The target is asparaginase: MPVPRGGRRSARGSGGPTLQAESQSEATSVKITVICTGGTIDKDYSCDLGGYNFEVGEPAVKRVLDRLRSVNFQYEVHSVVRKDSLDMTPEDRQAIAQACRECVDDRILVTHGTDTMLETAAVLSAIGGKTIVMTGAMRPEKFADSDAQFNFGLAVGALNVLPPGVYVAMSGRVYPWNRCRKDRRTEMFVESQG

The starting antibody Fv, with its heavy chain (HC) and light chain (LC) each numbered sequentially, is: VH: EVQLVQSGAEVKKPGESLKISCKGSGYDFIFYEIGWVRQMPGKGLEWMGIILPLNSYIRYSPSFQGQVTISADKSITTAYLQWSSLKASDTAMYYCARSSLLIPSEGNFLWGQGTLVTVSS VL: DIVMTQTPLSSPVTLGQPASISCRSSQSVLTGRGHTFLSWLQQRPGQPPRLLIYEASKRASGVPDRFSGSGAGTDFTLKISRVEAEDVGVYYCMQDLDYPFTFGGGTKVEIK

The two are predicted to dock like this:
Amino acid sequence: MPVPRGGRRSARGSGGPTLQAESQSEATSVKITVICTGGTIDKDYSCDLGGYNFEVGEPAVKRVLDRLRSVNFQYEVHSVVRKDSLDMTPEDRQAIAQACRECVDDRILVTHGTDTMLETAAVLSAIGGKTIVMTGAMRPEKFADSDAQFNFGLAVGALNVLPPGVYVAMSGRVYPWNRCRKDRRTEMFVESQG
Amino acid sequence: EVQLVQSGAEVKKPGESLKISCKGSGYDFIFYEIGWVRQMPGKGLEWMGIILPLNSYIRYSPSFQGQVTISADKSITTAYLQWSSLKASDTAMYYCARSSLLIPSEGNFLWGQGTLVTVSS
Amino acid sequence: DIVMTQTPLSSPVTLGQPASISCRSSQSVLTGRGHTFLSWLQQRPGQPPRLLIYEASKRASGVPDRFSGSGAGTDFTLKISRVEAEDVGVYYCMQDLDYPFTFGGGTKVEIK
């Protein structure tokens, strides 16, 4: 009648250098909180009664991160709002800000619809001591020609190097939130200074 | 409700300065462009220029560049149109309008009630 | 600048008869995302302009269904299917895609 080989004790006790290396890497790893709020980046088809609907669904950032397998940062993903940005209320923007204030991490990525992204950025600008980078997509992440993965990489890069403040990572550029605008004809984010 | 309320009618002499105002309410003022439109007596509508109050991004129509100054005060949600030296030819009705932001919608192009400016000796 | 050319300049109409107003833009006012930055405004005597039609064909709230807009690219039309006394005024087309924004010259609709 074999007793368990002390499986708990022995097996755990031999957690060698690999476990220690992972612990050491985890202790020095950059941590990023991702706050998801909807927008075109998250749009997908749903099979609702009454036909096919193209609507804001699960956060696309989860699919993007799942594909990467090899990132040297830790992350948490929180879905706070699931709306097109034109449908957001002041209460929605305050909920996003509260989620950012409650984050332990000082590096926050916010995914957001592009049409009113700057309205939310203004609310977030009152938060001190954090680097907050907002991004989204002009085409849904589910589309093969989407800008979503590119914009996500741009935003993560910006979080690694920028001082505290609120920024927009779109259209291949990173702007302070109050120094850009979305152009009507091109729908790109461009520099806007008085 | 979303509104644009303009300052009252003005009667001025040539050479005088003037600043007229357009107060926006019921929406987040700094994220919507405010344009100024002139209508000379018996004539059509002309865009003079536009401002995004967020960062004071301004575009003037070429014929108004250097003729007027457009500005905004975010703290009181008010846009301004200003002349340093009025001419009799500045006699007109002046409207402010909130233009469409990114996507045309029926909520775009809210118009102020107008400010009549009369410049005569 | 995008030039907006409007015809006719004047449209006297018998009550209950149709009116048709044409607007041509010197450049397309359509974006890659499929939005058309073409609007029709009504200005009744002594009043500020009022939005009638946006995106070339969509009626604003409170606008009677006798008003309709059509067109694509650079050629646009406003129709009033049955002119009523309250429709007297000046009608403008307008683009707000490119700075400077521009208006058509206006069409005066009046009862014969």

Nothing here is measured in the lab: every structure and every effect is a computed prediction.

## Candidate 1: LC 37

With leucine in place of LC Phe37, in CDR-L1, predicted affinity falls sharply. The phenylalanine lies against target Arg184, and the leucine variant cannot be placed reliably on the target. A flat ring probably suits arginine's planar guanidinium group better than a branched side chain does.

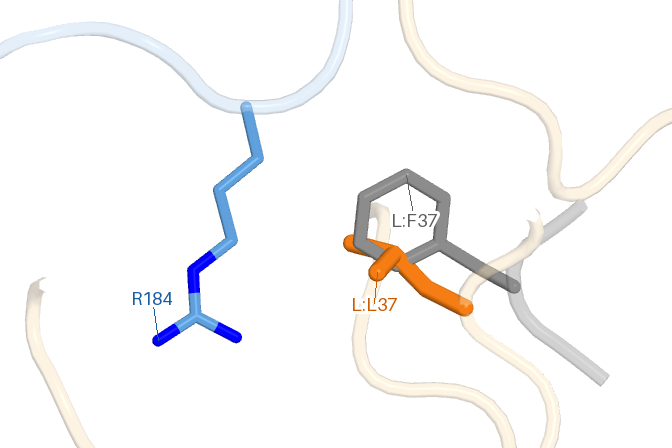
Leucine (orange) in place of LC Phe37 (gray), with target Arg184 (blue). Only one of the repeated predictions is pictured each time, with dashes for its possible hydrogen bonds; only those that persist from model to model count as bonds in the text.

## Candidate 2: LC 97

Glutamine in place of LC Leu97, in CDR-L3, brings a steep fall in predicted affinity. The leucine rests on target Arg184 and Arg185. No trustworthy complex emerges with glutamine, but a polar amide may be a poor partner for the arginines' hydrocarbon stems.

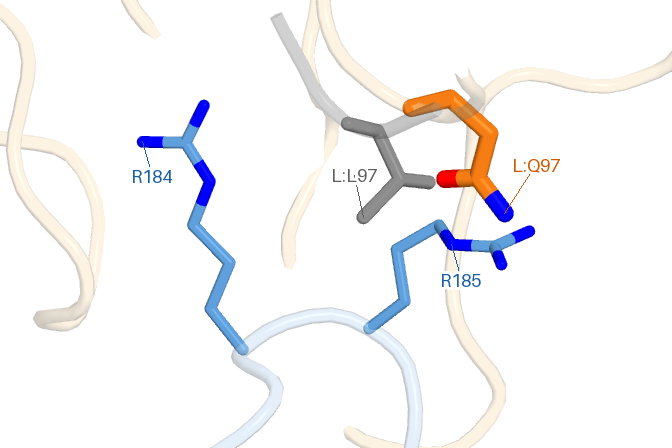
Glutamine in place of LC Leu97, with target Arg184 and Arg185.

## Candidate 3: LC 97

Next comes tryptophan in place of LC Leu97, and predicted affinity falls far below the incumbent's. The binding geometry is uncertain. Since both a polar and a bulky replacement fare badly, the two target arginines seem to favor leucine's size as well as its nonpolar character.

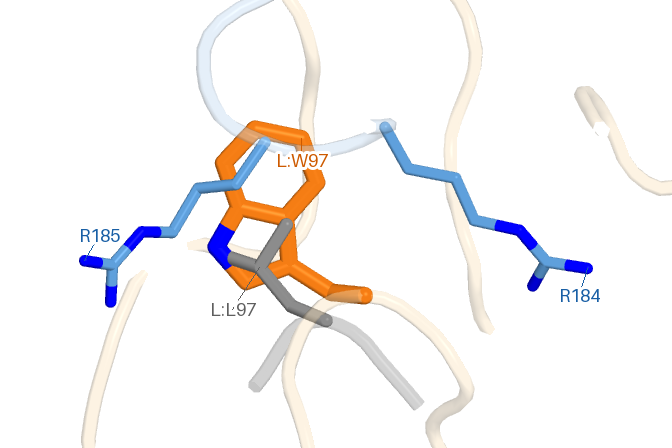
Tryptophan in place of LC Leu97, with target Arg184 and Arg185.

## Candidate 4: HC 100 and LC 28

This candidate has glutamate in place of both HC Ser100 (CDR-H3) and LC Ser28 (CDR-L1). Predicted affinity falls heavily. In the incumbent, the HC serine's backbone hydrogen-bonds to target Arg184, while the LC serine only grazes target Arg185. Adding acids near arginines is apparently not enough, though the new complex is unresolved and neither replacement can be blamed alone.

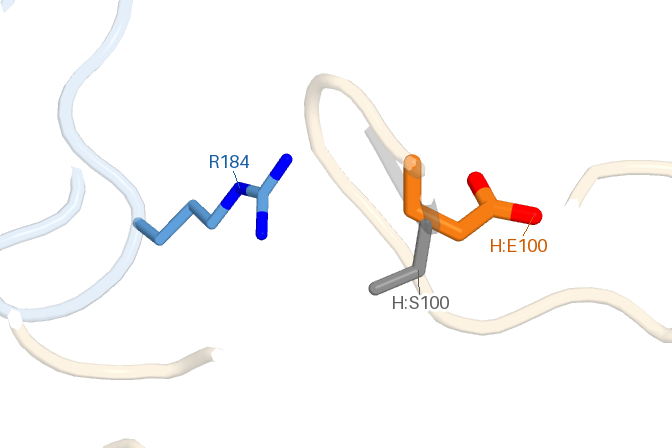
Glutamate in place of HC Ser100, with target Arg184.

## Candidate 5: LC 98

Putting glutamine in place of LC Asp98, in CDR-L3, makes predicted affinity fall a long way. The aspartate sits against target Arg185 and forms a salt bridge with it. A neutral amide cannot keep that charge pair, a likely cause, although no dependable structure confirms it.

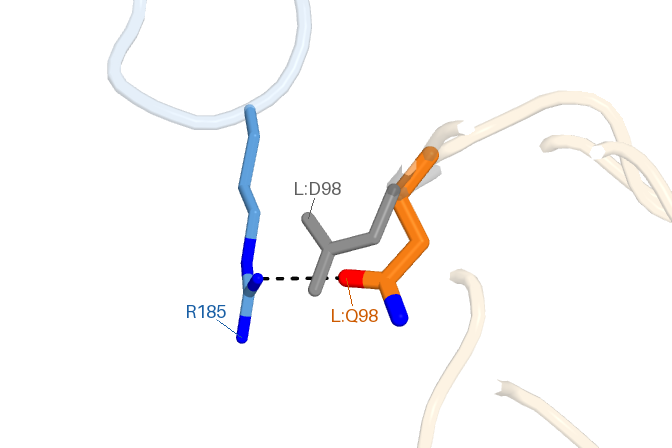
Glutamine in place of LC Asp98, with target Arg185.

## Candidate 6: LC 33 and LC 98

Tryptophan in place of LC Arg33 (CDR-L1) comes with glutamate in place of LC Asp98, and predicted affinity falls sharply. LC Arg33 forms salt bridges with target Asp115 and Glu187, despite the nearby positive charge of target Lys182. Tryptophan cannot make these, and the longer glutamate may meet target Arg185 awkwardly. Either could matter, and the variant has no settled position on the target.

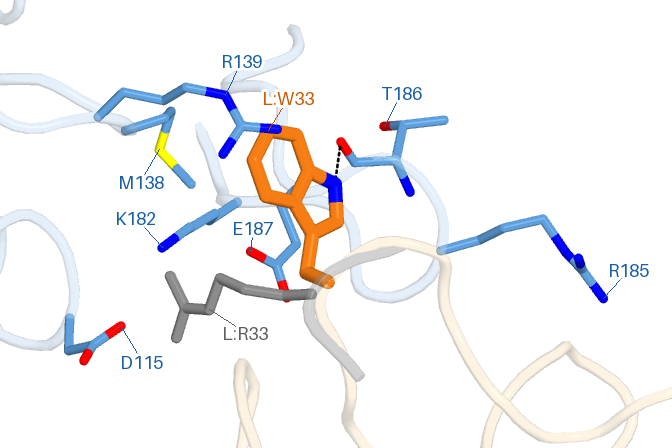
Tryptophan in place of LC Arg33, with target residues including Asp115, Lys182 and Glu187.

## Candidate 7: HC 31

With tyrosine in place of HC Phe31, in CDR-H1, predicted affinity falls steeply. The original ring lies on Leu118, Glu119 and Ala122 of a target helix. The added hydroxyl may be crowded or buried without a partner, but the modelled complex is too uncertain to tell.

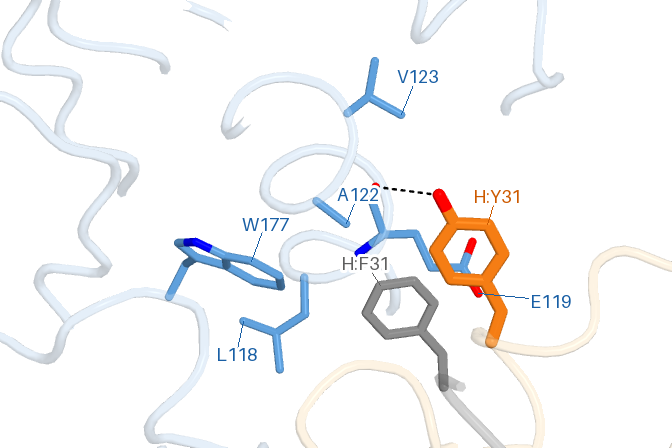
Tyrosine in place of HC Phe31, with target residues including Leu118, Glu119 and Ala122.

## Candidate 8: HC 102

With glutamine in place of HC Leu102, in CDR-H3, predicted affinity rises. Leucine touches target Asp115 and Lys182; glutamine keeps only the lysine contact, while LC Thr31 gains a hydrogen bond to target Glu187. A polar side chain plausibly suits this charged patch better. This candidate replaces the starting design as the incumbent.

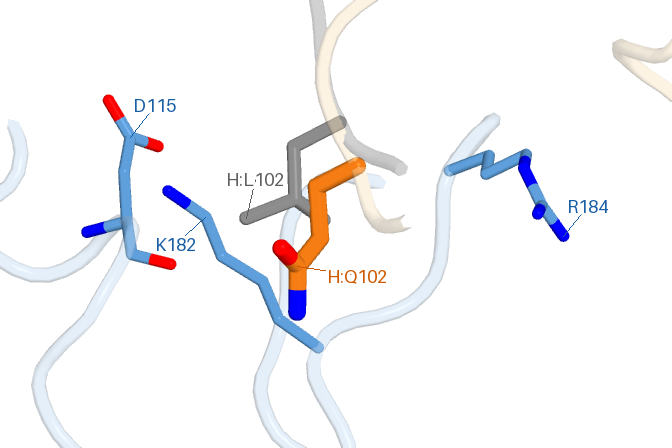
Glutamine in place of HC Leu102, with target Asp115, Lys182 and Arg184.

## Candidate 9: HC 54 and HC 55

CDR-H2 takes valine in place of HC Leu54 and glutamine in place of HC Asn55. Predicted affinity holds about level. Valine keeps the contact with target Trp177 but loses target Asn178. Glutamine picks that residue up, and trades a hydrogen bond to target Ser192 for bonds to the target backbone at Trp177 and Cys180. HC Gln102 also gains one to the backbone of target Lys182. Gains and losses seem to cancel, and the incumbent stays.

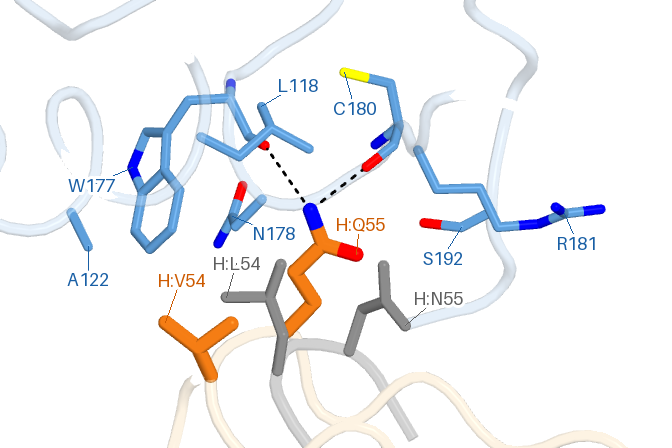
Valine and glutamine in place of HC Leu54 and Asn55, with target residues including Trp177, Asn178, Cys180 and Ser192.

## Candidate 10: HC 57

Glycine in place of HC Tyr57, in CDR-H2, produces a large fall in predicted affinity. Tyrosine hydrogen-bonds to target Arg181 and leans on both it and target Ser192. Glycine yields no convincing complex, presumably because it removes those contacts and may loosen the loop.

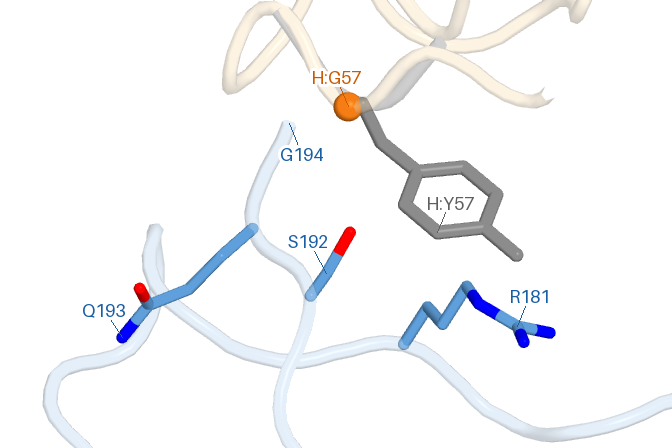
Glycine in place of HC Tyr57, with target Arg181, Ser192, Gln193 and Gly194.

## Candidate 11: HC 52 and HC 101

Phenylalanine in place of HC Leu52 (CDR-H2) comes with asparagine in place of HC Leu101 (CDR-H3), and predicted affinity rises sharply. The ring reaches target Arg181, where leucine has no consistent contact. The asparagine only brushes target Arg181 through Arg184, and this position loses its backbone hydrogen bond to the latter. Elsewhere, HC Asn55 bonds to the backbone of target Cys180, and LC Phe101 meets target Arg184. The credit cannot be divided from this candidate alone, and both replacements join the incumbent.

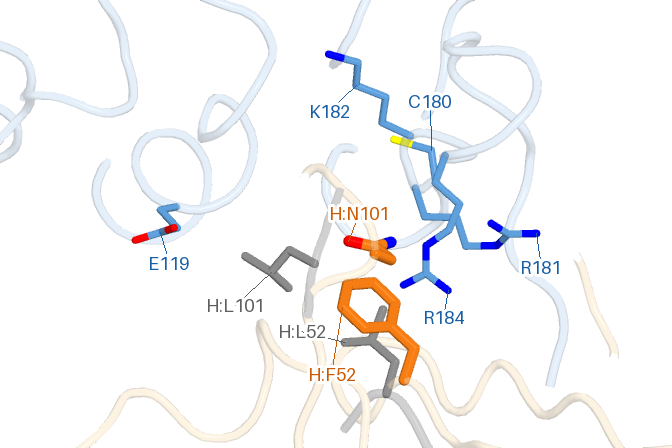
Phenylalanine and asparagine in place of HC Leu52 and Leu101, with target residues including Arg181, Lys182 and Arg184.

## Candidate 12: HC 31

Given methionine in place of HC Phe31, predicted affinity falls. Methionine retains target Leu118 and Glu119 but misses Ala122 and Trp177, which the incumbent's ring also covers. HC Asn55 loses a hydrogen bond to the backbone of target Asn178, and HC Tyr57 leaves target Ser192. Taken with the tyrosine result, this suggests a site for a broad, wholly nonpolar ring.

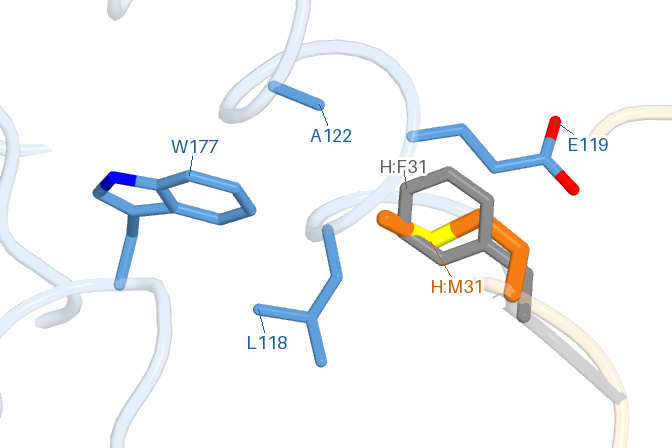
Methionine in place of HC Phe31, with target Leu118, Glu119, Ala122 and Trp177.

## Candidate 13: HC 58

Proline goes in place of HC Ile58, in CDR-H2, and predicted affinity falls heavily. Isoleucine has no lasting target contact, and proline just skims target Gly194. Next door, however, HC Tyr57 loses its hydrogen bond to target Arg181 and gains contact with target Gln193. LC Thr31 loses its bond to target Glu187, and LC Arg33 its contact with target Met138. Proline's constrained backbone probably shifts the loop, with effects across the interface.

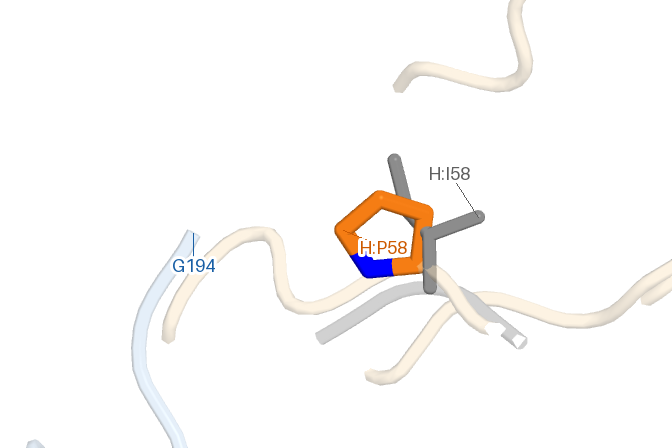
Proline in place of HC Ile58, with target Gly194.

## Candidate 14: HC 52

Glutamate in place of HC Phe52 makes predicted affinity fall steeply. It still lies against target Arg181 but forms no salt bridge, and HC Asn55 loses its bond to the backbone of target Asn178. The contacts explain little of so large a fall. Perhaps the ring offers a cation–π interaction that neither glutamate nor leucine can.

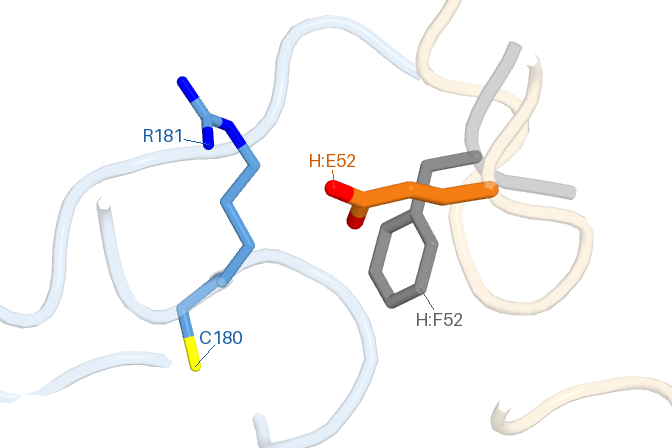
Glutamate in place of HC Phe52, with target Cys180 and Arg181.

## Candidate 15: HC 102

Aspartate in place of HC Gln102 leaves predicted affinity essentially unchanged. Where glutamine simply touches target Lys182, aspartate adds a salt bridge, but it also presses against the like-charged target Asp115. Attraction and repulsion may offset each other, and the incumbent keeps glutamine.

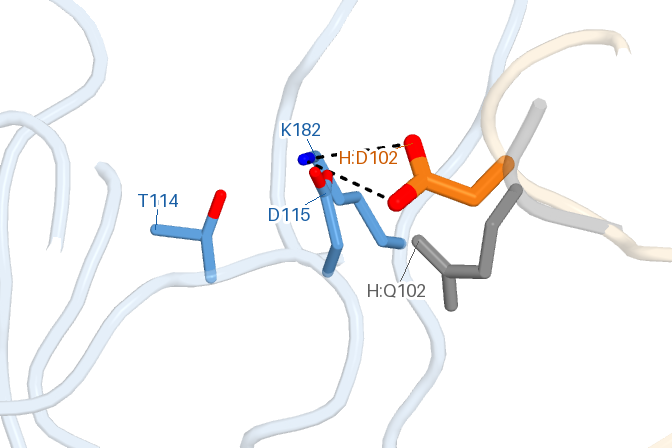
Aspartate in place of HC Gln102, with target Thr114, Asp115 and Lys182.

## Candidate 16: LC 37

With tryptophan in place of LC Phe37, predicted affinity rises. Both rings rest on target Arg184, and LC Thr31 now also nestles against target Glu187. The order of leucine, phenylalanine and tryptophan fits an arginine that prefers a broad aromatic face. The replacement is kept.

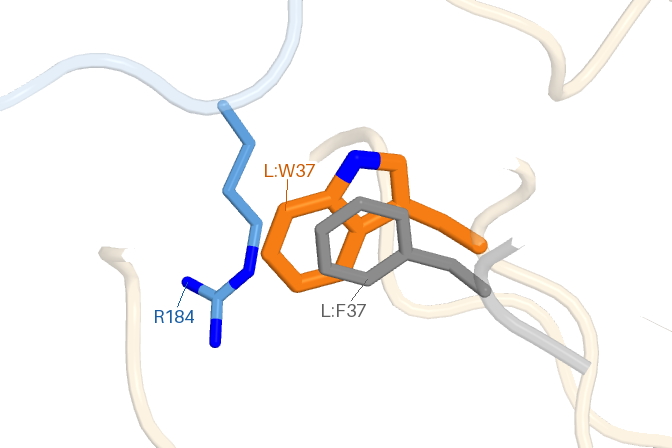
Tryptophan in place of LC Phe37, with target Arg184.

## What the predictions favor

The best design is candidate 16: VH: EVQLVQSGAEVKKPGESLKISCKGSGYDFIFYEIGWVRQMPGKGLEWMGIIFPLNSYIRYSPSFQGQVTISADKSITTAYLQWSSLKASDTAMYYCARSSNQIPSEGNFLWGQGTLVTVSS VL: DIVMTQTPLSSPVTLGQPASISCRSSQSVLTGRGHTWLSWLQQRPGQPPRLLIYEASKRASGVPDRFSGSGAGTDFTLKISRVEAEDVGVYYCMQDLDYPFTFGGGTKVEIK

It carries HC Phe52, HC Asn101, HC Gln102 and LC Trp37. Its interface is confidently modelled, and its predicted affinity is far above the starting design's.

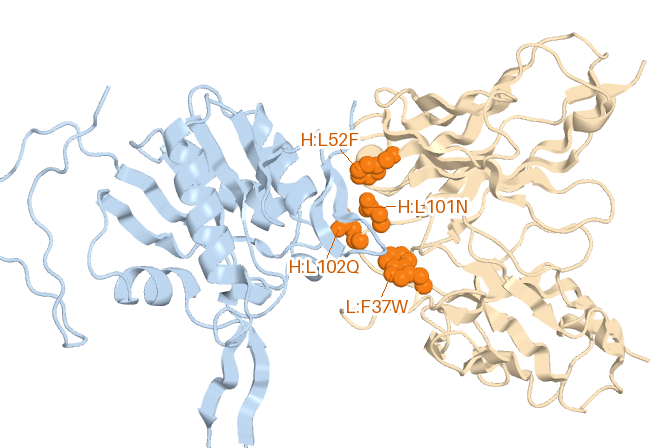
The final complex, with the target pale blue, the binder pale orange and side chains that differ from the start as orange spheres.

The predictions favor a binder built around three target arginines. Target Arg184 takes a large aromatic at LC 37, leucine at LC 97, and salt bridges from HC Glu33 and LC Asp96. Target Arg185 pairs with aspartate at LC 98, and target Arg181 with rings at HC 52 and HC 57. Beside them, the target helix prefers phenylalanine at HC 31, and the mixed charges of target Asp115 and Lys182 suit a polar residue at HC 102. HC 54 and HC 55 tolerate a conservative pair of replacements.

The predictions argue against removing those rings, adding a hydroxyl at HC 31, making LC 97 polar or bulky, neutralizing LC 98, or putting proline at HC 58. Although the site is rich in arginine, no candidate with an added acid raises predicted affinity, so they favor keeping the existing salt bridges to the arginines and adding aromatic surface against them.